# A nanobody against the biofilm growth-associated repressor

How does a binder grip a surface that mixes charged side chains, exposed backbone and hydrocarbon? This site on the biofilm growth-associated repressor from Pseudomonadota offers all three, spread over helices, strands and loops. Burying hydrocarbon is generally favourable, but a polar group taken out of water needs a new partner.

The target sequence is: MDKSSALTAFGALSQSTRLDVIRLLIIAGAEGLSAGDLAGKLDVRQNTLSANLTVLLNAGLVSNRREGRSIRYFADMSQLRALLTFLLEDCCGGNPALCQPALDTLACC

The starting nanobody, of 121 residues, is: QVQLVETGGGLVQPGGSLRLSCTASGFTFSSYIMNWVRQAPGKGLEWLSSINNFGEYTTYADSVKGRFTISRDNAKNTLYLQMNSLQPDDTAVYFCARDPIVWDDGMFDYWGQGTQVTVSS

Predicted structure:
Amino acid sequence: MDKSSALTAFGALSQSTRLDVIRLLIIAGAEGLSAGDLAGKLDVRQNTLSANLTVLLNAGLVSNRREGRSIRYFADMSQLRALLTFLLEDCCGGNPALCQPALDTLACC
Amino acid sequence: QVQLVETGGGLVQPGGSLRLSCTASGFTFSSYIMNWVRQAPGKGLEWLSSINNFGEYTTYADSVKGRFTISRDNAKNTLYLQMNSLQPDDTAVYFCARDPIVWDDGMFDYWGQGTQVTVSS
Repeated sequence: MDKSSALTAFGALSQSTRLDVIRLLIIAGAEGLSAGDLAGKLDVRQNTLSANLTVLLNAGLVSNRREGRSIRYFADMSQLRALLTFLLEDCCGGNPALCQPALDTLACC
Repeated sequence: QVQLVETGGGLVQPGGSLRLSCTASGFTFSSYIMNWVRQAPGKGLEWLSSINNFGEYTTYADSVKGRFTISRDNAKNTLYLQMNSLQPDDTAVYFCARDPIVWDDGMFDYWGQGTQVTVSS
């Protein structure tokens, strides 16, 4: 992941609703959540959710899928790992012990 | 402004093949589920196929499953429909259509102008 893509991804995550969306989708895992599920869990209006999902989609942080009459959303875990790897790739100032707990968490997912 | 432009239609013999293209502009193409829909003469609209934003998940109407293949090239902002084993009742105007992000009532929010496909001897 290059710096420009990392900036876009961090900008997309730097808002309360968008952060909540990503965390809900991470918890949902491979099942994802419908647009209706997200709106209900977050207690937000559909147009507010649409605007925030668009920012996350443009950043490549979520994917979507039509399922009948609804659209289901998923966190892109490979993109999220790439973002955290971008931050940590230089071994935390030459001390791997500082990075290892974060790296272990990424591997678990 | 959102624009969807279909090309690749034409006259083809029964059993023949065509590939349709839909070029998108005015929005981030890779964020949207895209669809193909057709309208035969004197008939209603028939949904044919959908493809998700990454291009990894596709669905098809039973009438075209196995004969038609939807695909997308997000680097070129282009949606495709490969149509094989065409028959006279595939004669229609073919539209590409964009799904809204959260609106789930089955209505697409933007449509192209369509391209005519005619299958006849």

Every structure and binding change here is a computational prediction, not an observation. Residues are numbered sequentially along each chain, without an antibody numbering scheme. Each round makes one swap in the running best.

1. Is binding lost with W103S? No, a large gain is predicted. In the binder's CDR3 loop, Trp103 has no steady partner, whereas Ser103 rests against target Ile71. The backbone of binder Gly106 also gains hydrogen bonds to target Arg66 and Arg69, so the smaller residue probably lets the loop settle closer. This variant becomes the running best.

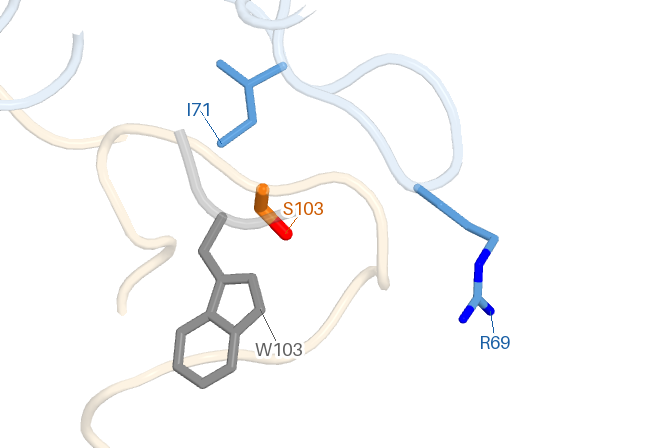
W103S near target Arg69 and Ile71, with the old side chain gray, the new one orange and target residues blue. These views use one predicted model apiece and draw its polar contacts as dashes; some don't hold up in repeat predictions, and the text doesn't count them.

2. Does I33M raise, lower or preserve binding? It lowers predicted binding sharply. Binder Ile33, in CDR1, nestles against target Asn64, Arg65, Arg66 and Ile71. A longer, more flexible methionine may fit there poorly, but the variant cannot be placed reliably, so its contacts are unknown.

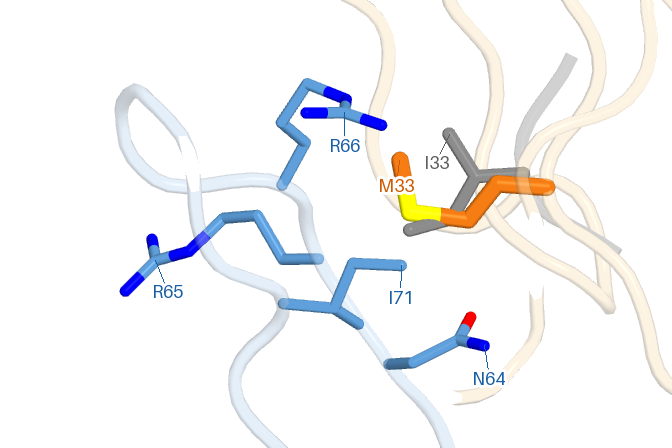
I33M with target Asn64, Arg65, Arg66 and Ile71.

3. What verdict describes the effect of Y57I on binding? Decline, the model says. Binder Tyr57, in CDR2, lies against target Arg65, and so does isoleucine. The difference may be the kind of contact, since an aromatic ring can stack on arginine's flat, charged end as an aliphatic chain cannot.

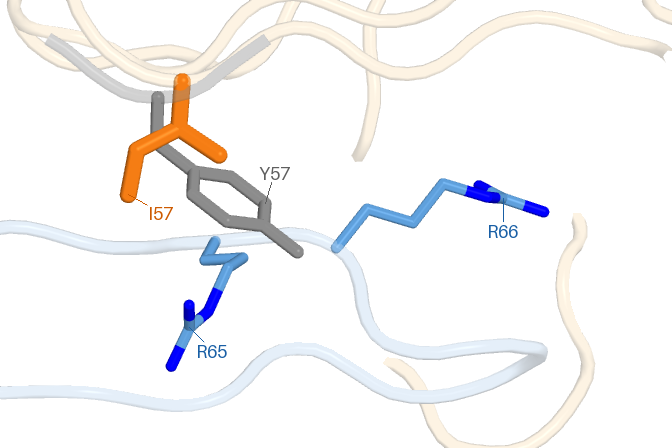
Y57I with target Arg65 and Arg66.

4. Does G106M gain or lose affinity against the running best? It loses predicted affinity. In CDR3, binder Gly106 hydrogen-bonds through its backbone to target Arg66 and Arg69. Methionine exchanges those bonds for packing against that Arg66, and new bonds from binder Ser103 and Asp104 apparently fail to compensate. Glycine may permit a loop shape that suits this surface.

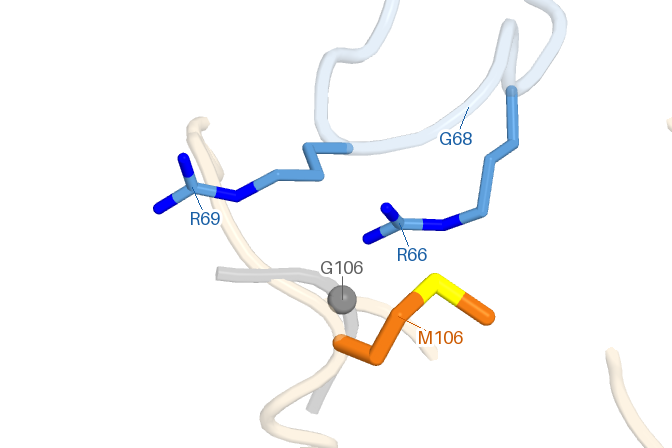
G106M with target Arg66, Gly68 and Arg69.

5. Does N53P give better affinity than the running best has? No, computed affinity is far poorer. Binder Asn53, in CDR2, hydrogen-bonds to the backbone of target Val62 and Asn64, and its own backbone bonds to the latter too. Proline, which has no hydrogen to donate, merely leans on target Asn64. Binder Ser31 and Asn52 also lose their bonds to that residue, suggesting that a whole network is disturbed.

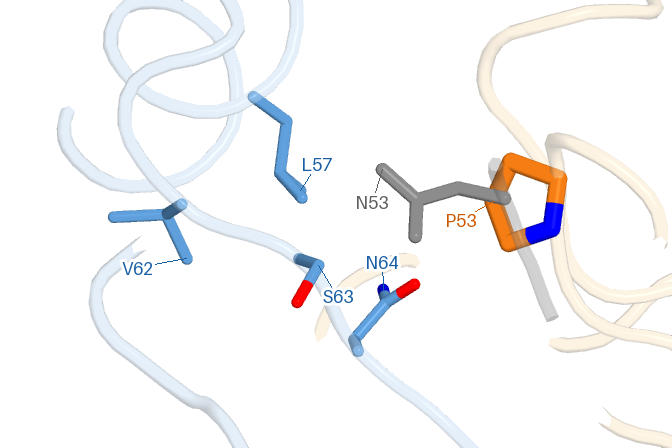
N53P with target Leu57, Val62, Ser63 and Asn64.

6. Does Y57L favour or disfavour binding? It strongly disfavours binding in the model. Leucine still reaches target Arg65 from CDR2, but like isoleucine it lacks tyrosine's ring and hydroxyl, which fits the stacking explanation. The contacts do not reveal why leucine costs more.

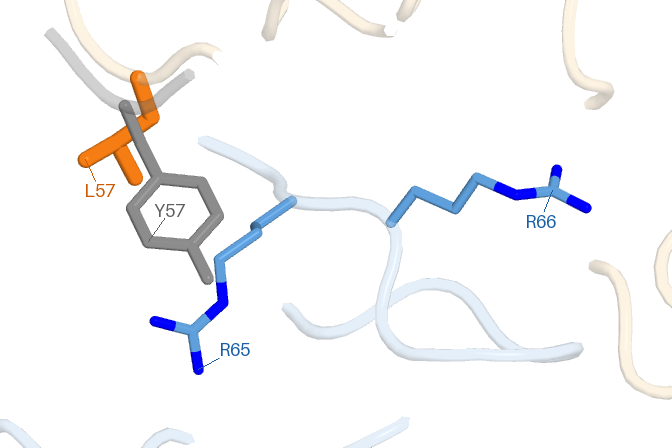
Y57L with target Arg65 and Arg66.

7. Is binding lost with D105E? Yes, it is predicted to decline. In CDR3, the backbone of binder Asp105 hydrogen-bonds to target Arg69, which glutamate only grazes. The charge is unchanged, so the extra length may be what unsettles the loop.

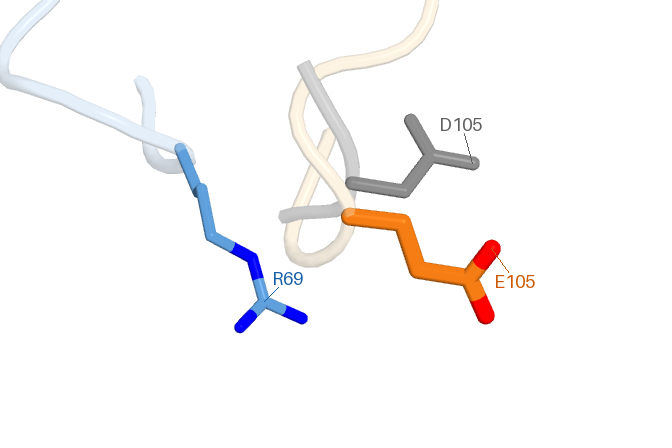
D105E with target Arg69.

8. Will D99G raise, lower or preserve binding? It lowers modelled binding greatly. Binder Asp99, in CDR3, forms a salt bridge with target Arg66 and touches target Ile71. Glycine keeps neither contact, and the missing charge pair is the likely cost.

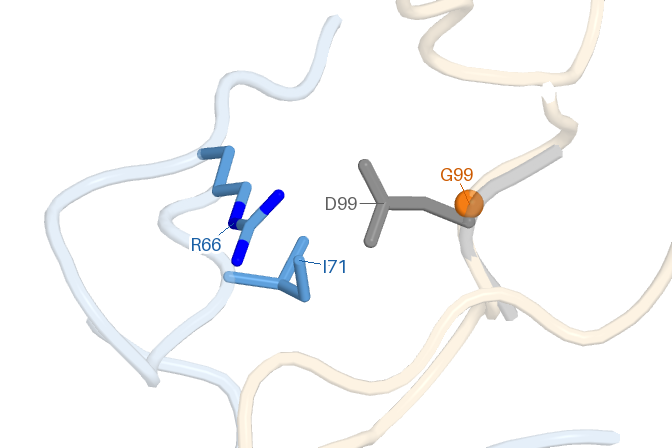
D99G with target Arg66 and Ile71.

9. What effect does F108Y have on binding? None, or nearly none, is predicted. Binder Phe108, in CDR3, sits against target Arg66, while tyrosine only brushes it, so this contact seems to matter little. The running best keeps phenylalanine.

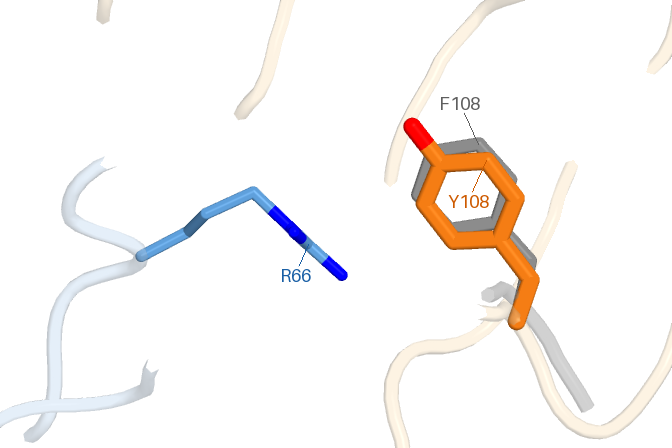
F108Y with target Arg66.

10. Does N52Y gain or lose affinity? It is expected to lose a great deal. Binder Asn52, in CDR2, hydrogen-bonds to the backbone of target Asn64. Tyrosine may be too bulky for so close an approach, though no trustworthy arrangement of the complex emerges to confirm this.

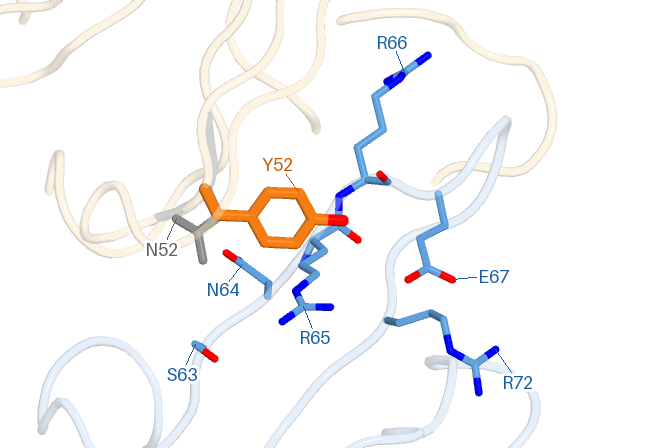
N52Y laid onto the earlier design's pose, with target Ser63, Asn64, Arg65, Arg66, Glu67 and Arg72.

11. Does D105K improve on the affinity of the running best? No, predicted affinity is much poorer. Like glutamate, lysine gives up the backbone bonds of binder Asp105 and scarcely meets target Arg69. It also brings positive charge near that arginine, which could explain the heavier penalty.

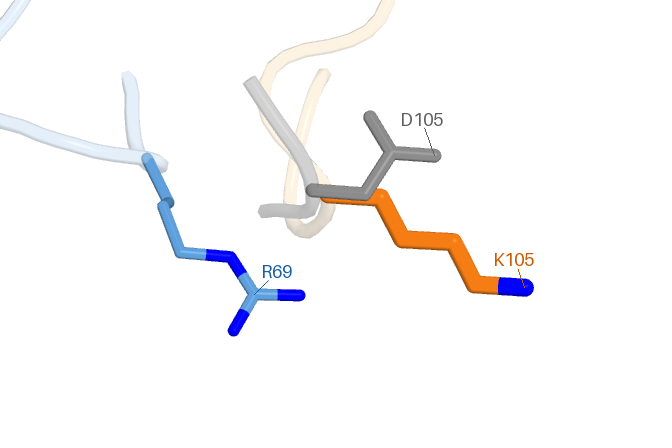
D105K with target Arg69.

12. Is P100L favourable or unfavourable for binding? It is computed to be unfavourable. Both residues only skim target Ile71 from CDR3. With leucine, however, binder Asp99 leaves that isoleucine, and binder Gly106 loses its bonds to target Arg66 and Arg69. Proline's rigid ring probably holds the loop in position.

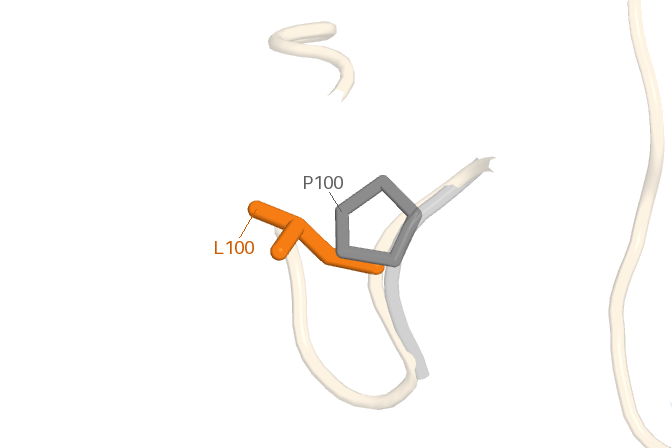
P100L, with no target residue close enough to draw.

13. Is binding lost with S103Y? Yes, modelled binding declines. Binder Ser103 fits against target Ile71, whereas tyrosine makes only glancing contact there and with target Gln46. The backbone bond between binder Gly106 and target Arg69 also goes. As with the original tryptophan, a large ring seems to hinder the seating of CDR3.

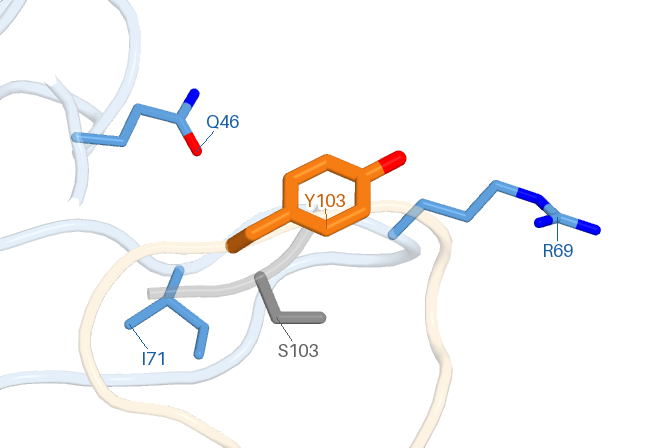
S103Y with target Gln46, Arg69 and Ile71.

14. Does D99W raise binding, lower it or leave it alone? It lowers it steeply, by prediction. Tryptophan touches target Arg66 and Ile71 but cannot form the salt bridge of binder Asp99, and binder Ser31 loses hydrogen bonds to target Asn58 and Asn64. Taken with the glycine round, this suggests that the charge matters and that bulk cannot replace it.

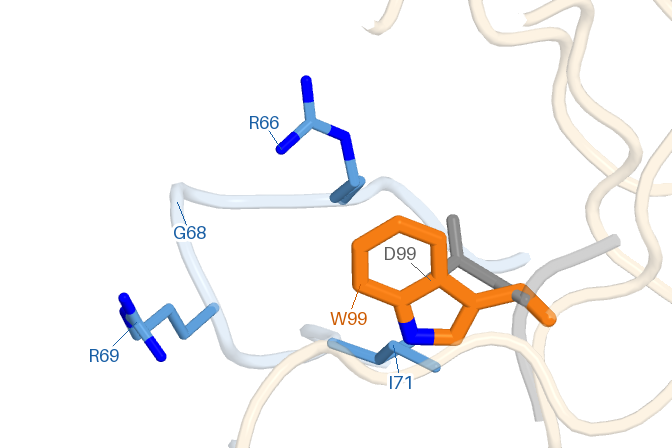
D99W with target Arg66, Gly68, Arg69 and Ile71.

15. Which word sums up binding after F54N? Improvement, according to the model. Binder Phe54, in CDR2, covers target Gly60, Val62, Ser63 and Asp76, while asparagine only brushes the last two. Elsewhere, binder Ile101 and Val102 gain contact with target Ser50 and Gln46, respectively, and binder Asn53 loses its bond to target Val62. A polar residue may suit this partly charged edge, though the contacts do not settle the matter. The swap is carried forward.

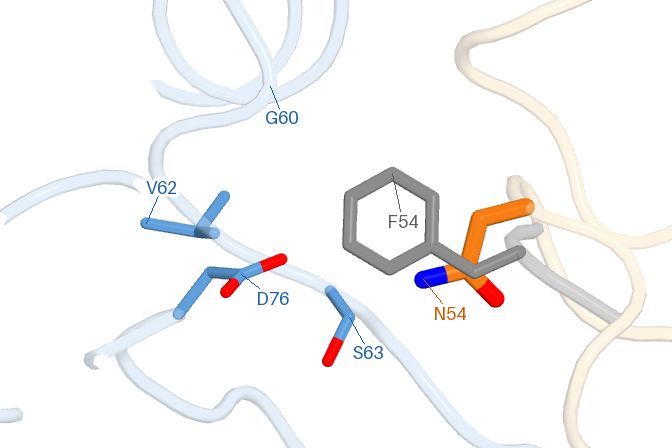
F54N with target Gly60, Val62, Ser63 and Asp76.

16. Does M107E gain or lose affinity against the running best? It gains predicted affinity, although neither residue at this CDR3 position steadily touches the target. Binder Ser30 gains a hydrogen bond to target Asn58, binder Asn53 bonds to the backbone of target Leu57, and binder Ser31 shifts its packing from target Leu57 to Thr54. Meanwhile, binder Gly106 and Phe108 let go of target Arg66. Longer-range attraction between glutamate and the target's arginines is plausible, but no direct contact shows it. The swap is kept.

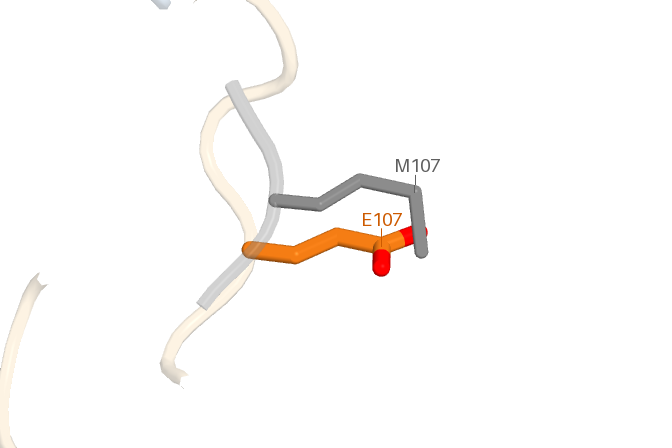
M107E, with no target residue close enough to draw.

The best design overall is W103S+F54N+M107E, predicted to bind far better than the start and with a confidently modelled interface. Its sequence is: QVQLVETGGGLVQPGGSLRLSCTASGFTFSSYIMNWVRQAPGKGLEWLSSINNNGEYTTYADSVKGRFTISRDNAKNTLYLQMNSLQPDDTAVYFCARDPIVSDDGEFDYWGQGTQVTVSS

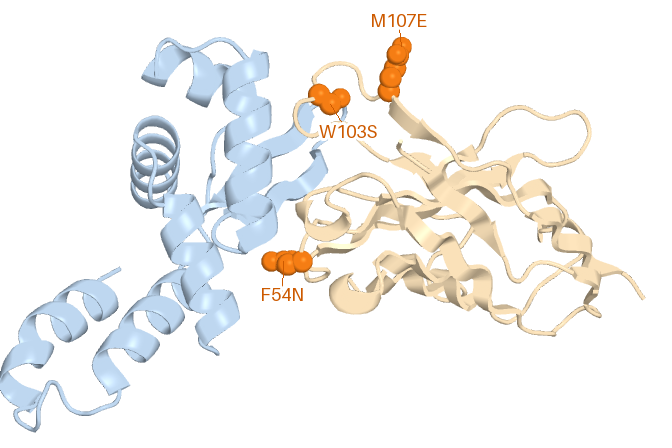
The whole final complex, with the target pale blue, the binder pale orange and the side chains of W103S+F54N+M107E as orange spheres.

So what does this target want from a binder? Along its strands, the predictions favour binder Asn52 and Asn53 for hydrogen bonds to the backbone around target Asn64, with compact, branched binder Ile33 packed alongside. They favour an aromatic residue at binder position 57 against target Arg65, and an aspartate at binder position 99 paired with target Arg66. Binder Ile101 and Val102 supply hydrophobic contact with the target's helices, though no round tests them.

In CDR3, the predictions favour binder Pro100, Ser103, Asp105 and Gly106, which appear to shape the loop for backbone pairing with target Arg69 and Ile71. At the margins, they prefer a small polar residue at binder position 54 and an acidic one at 107. They weigh against bulk at binder positions 52, 103 and 106, proline at 53, a longer or positive side chain at 105, and loss of the charge at 99.